# Editing a nanobody against ribosomal protein bS20

The target is small ribosomal subunit protein bS20 from Candidatus Glassbacteria, or possibly one domain of it: MAIVKSAIKRHKTSLIRNQRNRKRRSTMRTQIKNLRKLTDYESASKLLPEVISDIDKSAKARLIHKGTADRLKSRLSQFVERLRAGAKA

The starting binder is a nanobody, numbered sequentially along its chain: QVQLVESGGGLVQAGGSLRLSCAASESIDNIFRMGWFRQAPGPEREFVATIRWDIGSTYYRNSVKGRFTISRDNAKNTVYLQMNNMKPEDTAVYYCAAASGPGGFDEDDYDYWGQGTQVTVSS

This is the structural model for those sequences.
């Protein structure tokens, strides 16, 4: 039956997207965890852009709301800045 | 099946330089990071350096910052460790490792390992 082909294609595309979304969420969560473990400003400031990129990718994929993503990026940026202030003390 | 092959180890005098290479035997899909660990006499492997494969971000153990540089050549599936101003405490077996997940600072985060190459720094 020719009419079933489009349903099969949509199912395959959905499976690939779901796998990618699970990886994207896991990457974002682990990257946030890795950033929060760092205690020196130099390392944290280099990792922060990488984590921001991973958060933005998750927001583009609608895995998190934009407002949640913006607040999370803001809090992580403040965390890194506190490491800078602590290192100068 | 990915195989990691280290080369470039050997004997060097204190203050000298050595460059390690690690080539993957086949194309690495889904590799998130590649890095270097080392093991001196004793049971513990310690993190040395890692590089994020897609964007090139680098991270180093504090004791090697400023002396060691990790780099990559994506076209050759190869990661490098340039070791300058070497010290006797850098003496160890150096292992190349690759992680398919986003960790990368602990040896448990790495899925693929090379066989190791001996680096010896004489005083």
């Amino acid at each position: 039956m020719a009419i079933v082909k489009s349903a099969i294609k949509r199912h395959k595309t959905s499976l690939i997207r779901n796998q990618r979304n699970r990886k994207r969420r896991s990457t974002m969560r682990t990257q946030i965890k890795n950033l929060r473990k760092l205690t020196d400003y130099e390392s944290a400031s280099k990792l922060l852009p990488e984590v921001i990129s991973d958060i933005d990718k998750s927001a583009k994929a609608r895995l998190i709301h934009k407002g949640t993503a913006d607040r999370l990026k803001s809090r992580l940026s403040q965390f890194v800045e506190r490491l800078r202030a602590g290192a100068k003390a | 099946q990915v195989q990691l092959v280290e080369s470039g180890g050997g004997l060097v005098q204190a203050g000298g330089s050595l460059r390690l290479s690690c080539a993957a035997s086949e194309s690495i899909d889904n590799i998130f990071r590649m890095g270097w660990f080392r093991q001196a006499p004793g049971p513990e492997r310690e993190f040395v350096a890692t590089i994020r494969w897609d964007i090139g971000s680098t991270y180093y153990r504090n004791s090697v910052k400023g002396r060691f540089t990790i780099s990559r050549d994506n076209a050759k599936n190869t990661v490098y460790l340039q070791m300058n101003n070497m010290k006797p405490e850098d003496t160890a077996v150096y292992y190349c490792a690759a992680a398919s997940g986003p960790g990368g600072f602990d040896e448990d985060d790495y899925d693929y390992w090379g066989q190791g190459t001996q680096v010896t720094v004489s005083s």

The site is helical apart from the target's loop residue L38. It includes T27, T30, Q31, N34 and L47, along with the charged E42, K46, E50, D54 and K57.

At the start, the binder's R33 and R52 form salt bridges with target E50, and R52 also pairs with target D54. Binder I55 and Y59 contact E50, F32 and P102 lie against the T27 region, and K65 pairs with target E42.

All structures and outcomes here are predictions, with no measured affinity behind them. Each mutant is made from, and compared with, the working design, meaning the best so far.

## I55V

What does removing one carbon from this CDR2 side chain do? Computed binding goes down. Isoleucine rests against target E50, whereas the valine mutant has no reliable placement. The extra reach may help cover the glutamate's nonpolar stem.

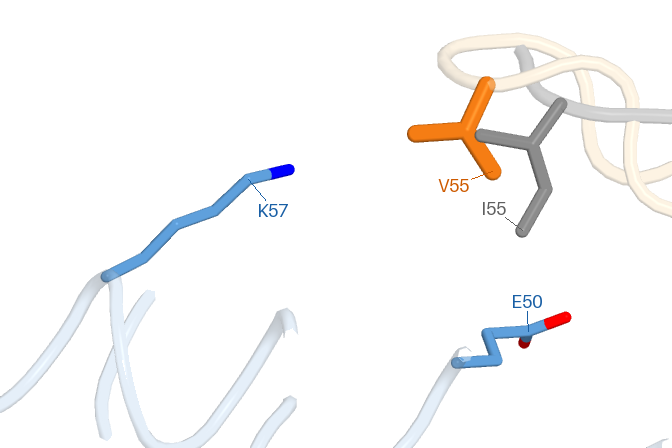
I55V near target E50 and K57, with the old side chain gray, the new one orange and target residues blue. The close-ups each come from a single predicted structure, whose polar contacts are dashed; the text goes by what most predictions agree on, which may be fewer bonds.

## I31F + D106G

How does a ring in CDR1 combine with one less acid in CDR3? Computed binding goes up sharply, and this becomes the working design. Neither position holds a steady target contact, before or after.

Elsewhere, the binder's G103 backbone gains a hydrogen bond to target Q31, and I55 meets target S53. Binder D54 approaches the like-charged target D54. Binder F32 leaves T27, while target E50 loses its packing with R52 and its hydrogen bond with Y59. The loops may be settling differently, but neither edit can be credited alone.

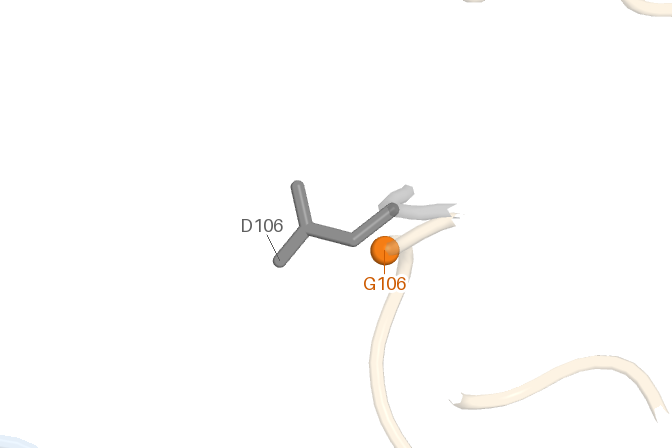
D106G, with the old binder overlaid on the new pose and no target residue near enough to draw.

## F105Y

What if this CDR3 ring carries a hydroxyl? Computed binding goes down. Phenylalanine lies against target K46, L47 and E50. Tyrosine still touches K46 and L47, and hydrogen-bonds to E50 and the K46 backbone. Those bonds may not repay the cost of taking polar groups out of water.

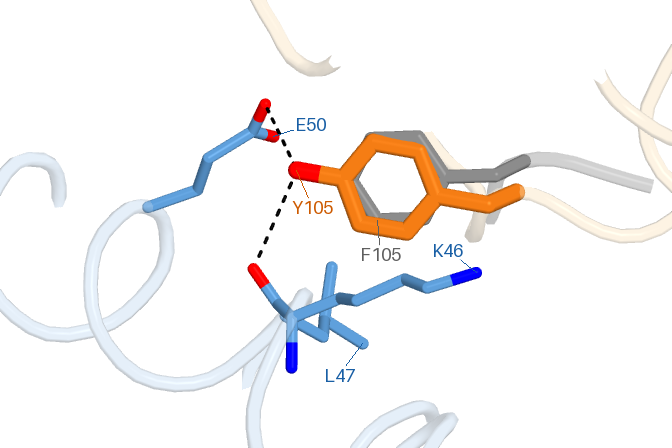
F105Y beside target K46, L47 and E50.

## R52V + F105Y

And if that tyrosine comes with a valine in CDR2? Computed binding goes down steeply, leaving no dependable pose. Valine cannot make arginine's salt bridges to target E50 and D54. Since F105Y alone costs less, R52V probably adds to the damage.

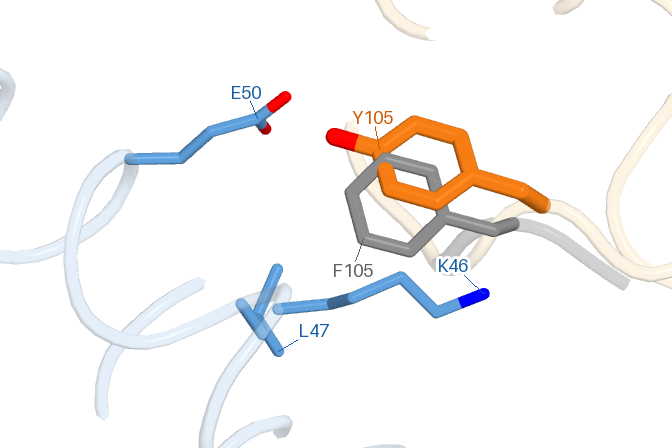
F105Y near target K46, L47 and E50, with the mutant overlaid on the earlier pose.

## Y59K + P102V

What follows from a lysine in CDR2 and a valine in CDR3? Computed binding goes far down, and the placement becomes uncertain. In the working design, Y59 touches target K46 and E50 and hydrogen-bonds to the K46 backbone, while P102 sits against T27, T30 and Q31. Lysine might repel K46, or the loop might need proline's rigidity.

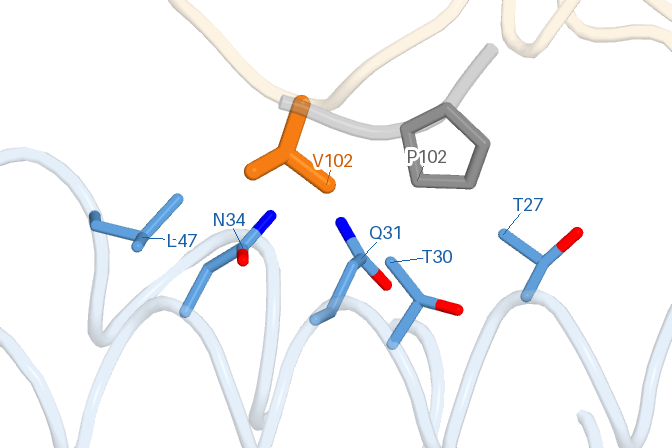
P102V among target T27, T30, Q31, N34 and L47.

## R52K + P102R

Suppose position 52 becomes lysine and position 102 arginine? Computed binding goes down heavily, with no trustworthy pose. Lysine keeps the charge but lacks the broad, forked tip that may let arginine serve both target E50 and D54. Meanwhile a long, charged chain replaces the compact proline against T27, T30 and Q31, so either edit could be responsible.

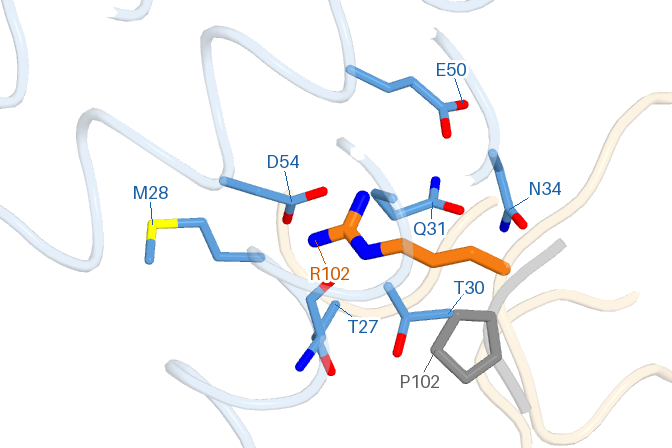
P102R, overlaid on the earlier pose, with target residues including T27, T30 and Q31.

## F32I

How does isoleucine compare with this CDR1 ring? Computed binding goes down a long way. Phenylalanine leans on target Q31, and the mutant cannot be placed with confidence. Both side chains are hydrophobic, so the ring's size or flat shape seems to matter.

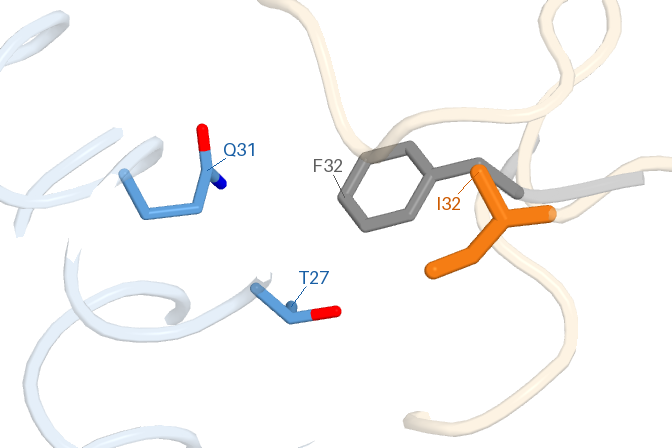
F32I next to target T27 and Q31.

## R52P

What does proline do at this CDR2 position? It sends computed binding sharply down, and no convincing pose emerges. Proline offers no charge for arginine's partners, target E50 and D54, and may also distort the loop.

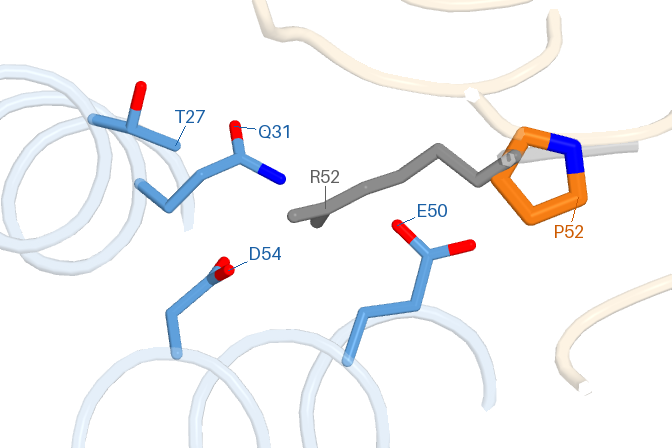
R52P, overlaid on the earlier pose, near target T27, Q31, E50 and D54.

## S100K

What about adding a positive charge to CDR3? Computed binding stays about level, so the edit is not kept. Neither serine nor lysine touches the target consistently, which suggests the charge has no partner here.

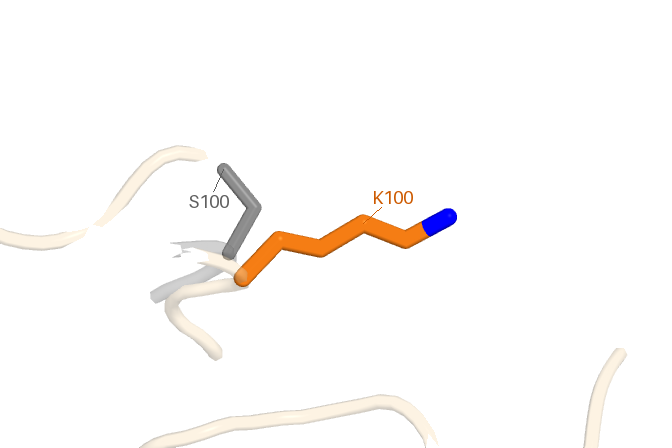
S100K, with no target residue close enough to show.

## Y59N

What happens when this CDR2 ring becomes a small amide? Computed binding goes up, and Y59N joins the working design. Tyrosine's contacts with target K46 and E50 give way to a hydrogen bond from asparagine to E50. The binder's F47 and Y60 backbone now engage K46, and its N62 hydrogen-bonds to target E42. A smaller residue may let this flank settle closer.

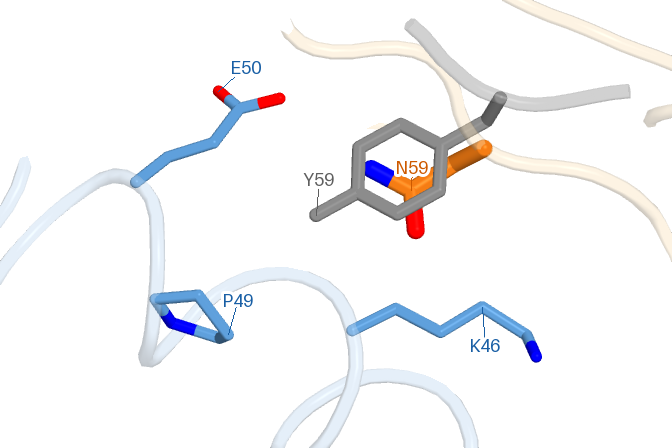
Y59N beside target K46, P49 and E50.

## A99V + S100K + G104L

How does CDR3 respond to three larger side chains? Computed binding holds roughly steady, and the working design stands. Positions 99 and 100 still lack lasting target contacts. G104 only grazes target N34 and L47, whereas leucine rests against N34. The binder's F47, Y60 and N62 lose their contacts with K46 and E42, perhaps offsetting any gain.

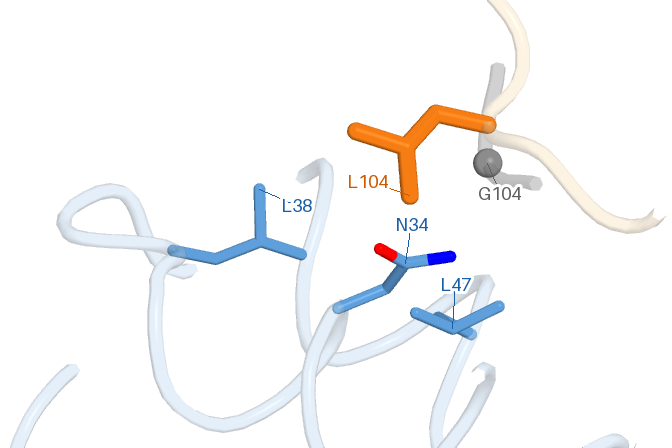
G104L near target N34, L38 and L47.

## S100K + G104L + D108S

And with D108S in place of A99V? Again computed binding hardly moves, and nothing is carried forward. Leucine meets target N34, and the same contacts with K46 and E42 disappear. Like position 100, position 108 has no steady target partner in either form.

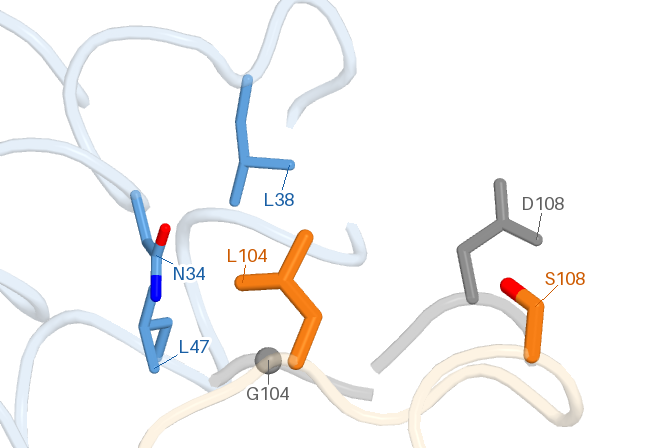
G104L and D108S, shown with target N34, L38 and L47.

## R33Y + D54E + S57H

What comes of editing CDR1 and CDR2 together? Computed binding goes down drastically, without a credible pose. In the working design, binder R33 and S57 bond to target E50, while binder D54 pairs with target K57 despite lying near target D54. Tyrosine removes a positive charge, and glutamate and histidine add bulk. Disturbing E50's partners is a plausible cause, though no edit is isolated.

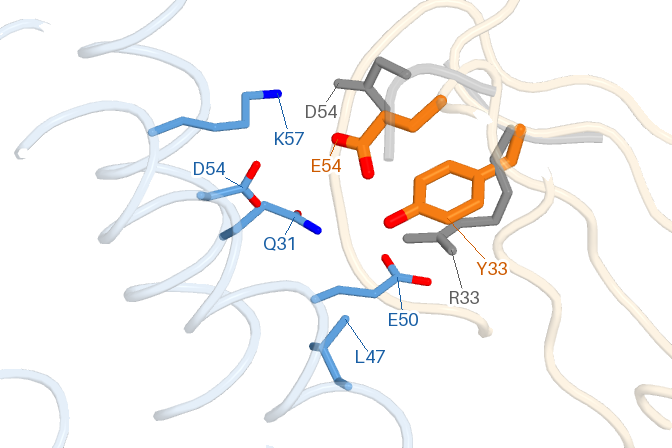
D54E and R33Y, overlaid on the earlier pose, with target Q31, L47, E50, D54 and K57.

## R52M

How does a long, neutral chain fare at position 52? Computed binding goes far down, and the pose is unresolved. Methionine removes arginine's possible repulsion with target K57, but also its salt bridges to E50 and D54. Length without charge appears insufficient.

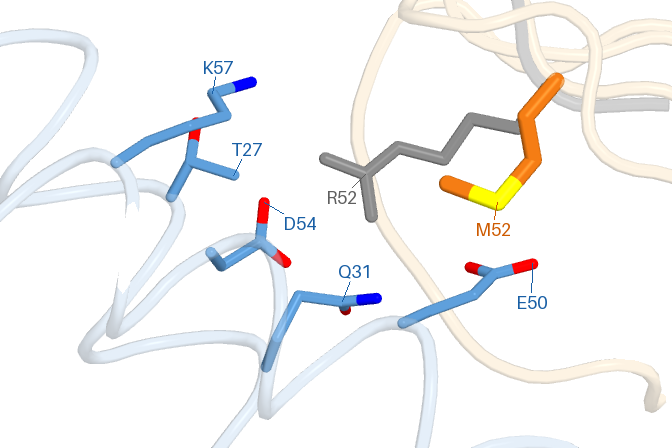
R52M, overlaid on the earlier pose, with target residues including E50, D54 and K57.

## F105W

What does a larger ring do in CDR3? Computed binding goes down. Tryptophan keeps phenylalanine's contact with target K46 and hydrogen-bonds to E50, but no longer lies against L47. The binder's F47, Y60 and N62 contacts also vanish. As with tyrosine, a bigger, more polar ring seems to fit less well.

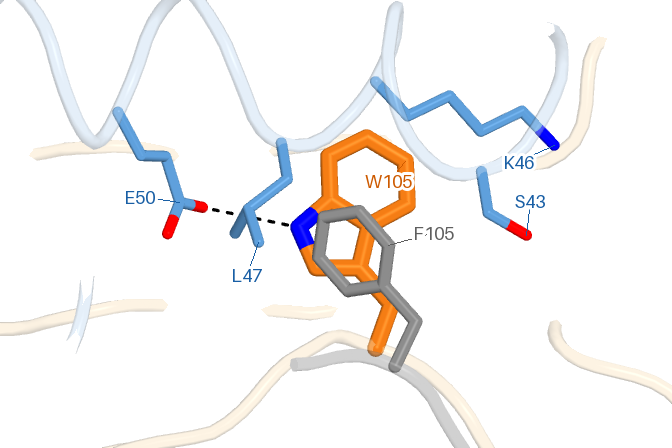
F105W among target S43, K46, L47 and E50.

## W53I + G104L + D108S

What if two of those CDR3 edits accompany an isoleucine in CDR2? Computed binding goes up, and all three enter the working design. L104 reaches target L38 as well as N34, giving it a hydrophobic partner, while positions 53 and 108 have no stable target contact before or after.

Binder R52 regains its packing against E50, although F47 leaves K46, I55 leaves S53, and S57 loses its hydrogen bond to E50. G104L and D108S brought no gain alongside S100K, so W53I may be helping indirectly, but it is never tested alone.

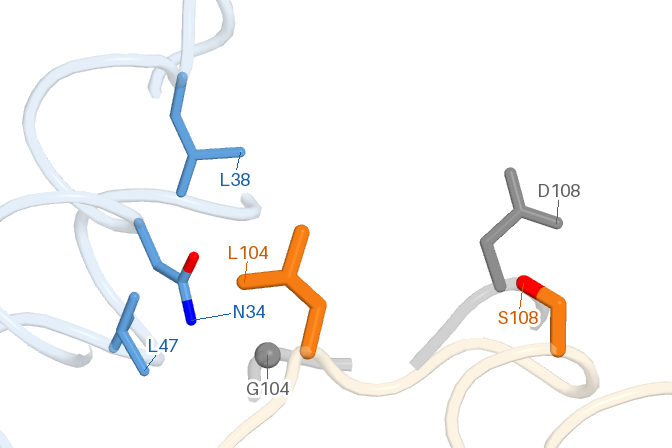
G104L and D108S, with target N34, L38 and L47.

## G101K

What does lysine do at this CDR3 glycine? Computed binding is essentially unchanged, and the edit is left out. Neither residue engages the target steadily. A hydrogen bond from binder N62 to target E42 appears, with no evident benefit.

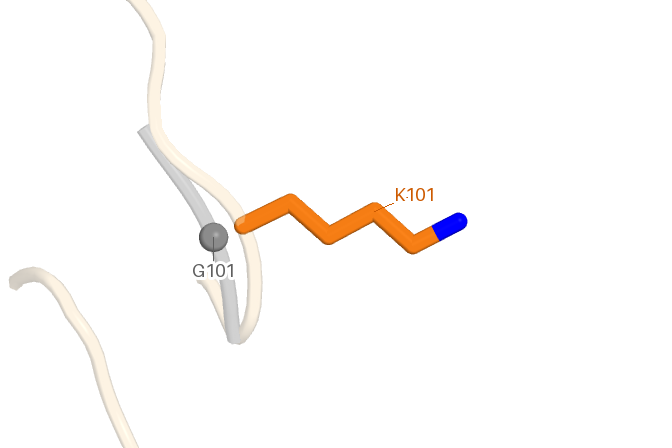
G101K, with no target residue within drawing range.

## R52L + D54S

What if two CDR2 charges become neutral? Computed binding goes down severely, and the binder has no assured position. Leucine cannot pair with target E50 and D54 as arginine does, and serine gives up the salt bridge to target K57. The result fits the other replacements of R52, though D54S may contribute.

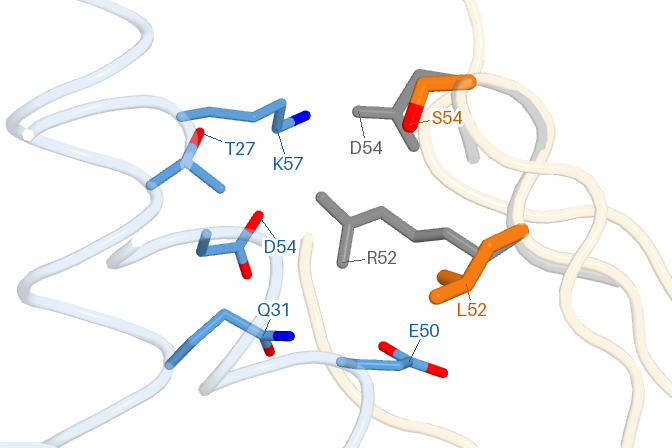
R52L and D54S, overlaid on the earlier pose, with target residues including E50, D54 and K57.

## I55A + F105E

Where do alanine in CDR2 and glutamate in CDR3 lead? Computed binding goes down sharply, with no reliable pose. Alanine trims the side chain that covers target E50. Glutamate replaces the ring against K46 and L47, and may be repelled by nearby E50. Both positions also suffered when edited alone.

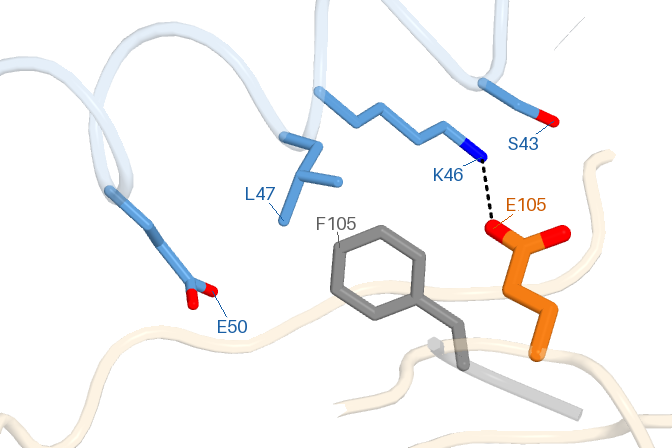
F105E near target S43, K46, L47 and E50.

## What this target wants

The best design carries I31F + W53I + Y59N + G104L + D106G + D108S. Its computed binding is far above the start's, and its predicted interface is moderately confident.

Its sequence is: QVQLVESGGGLVQAGGSLRLSCAASESIDNFFRMGWFRQAPGPEREFVATIRIDIGSTNYRNSVKGRFTISRDNAKNTVYLQMNNMKPEDTAVYYCAAASGPGLFGESDYDYWGQGTQVTVSS

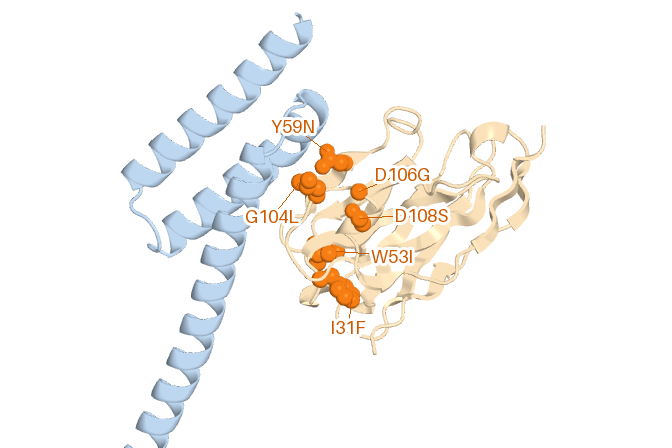
The final complex, with the target pale blue, the binder pale orange and side chains that differ from the start as orange spheres.

The predictions favor positive charge facing the target's E50 and D54. Binder R52 has the strongest support, since every mutant replacing it fares much worse. R33 also pairs with E50, and binder D54 with target K57, though neither is edited alone.

Around these charges, they favor closely fitted nonpolar side chains on the binder: F32 against Q31, I55 against E50, and F105 against K46 and L47. P102 against the T27 region and L104 against N34 and L38 complete that surface, on evidence from combined edits only. At binder position 59, beside K46, a small asparagine does better than tyrosine.

The predictions argue against neutralizing position 52, shortening I55, removing the ring at 32, or enlarging the ring at 105 for extra hydrogen bonds. Lysine at 100 or 101 adds nothing, yet other positions without steady contacts deserve attention, since the largest computed gain comes from editing 31 and 106 together.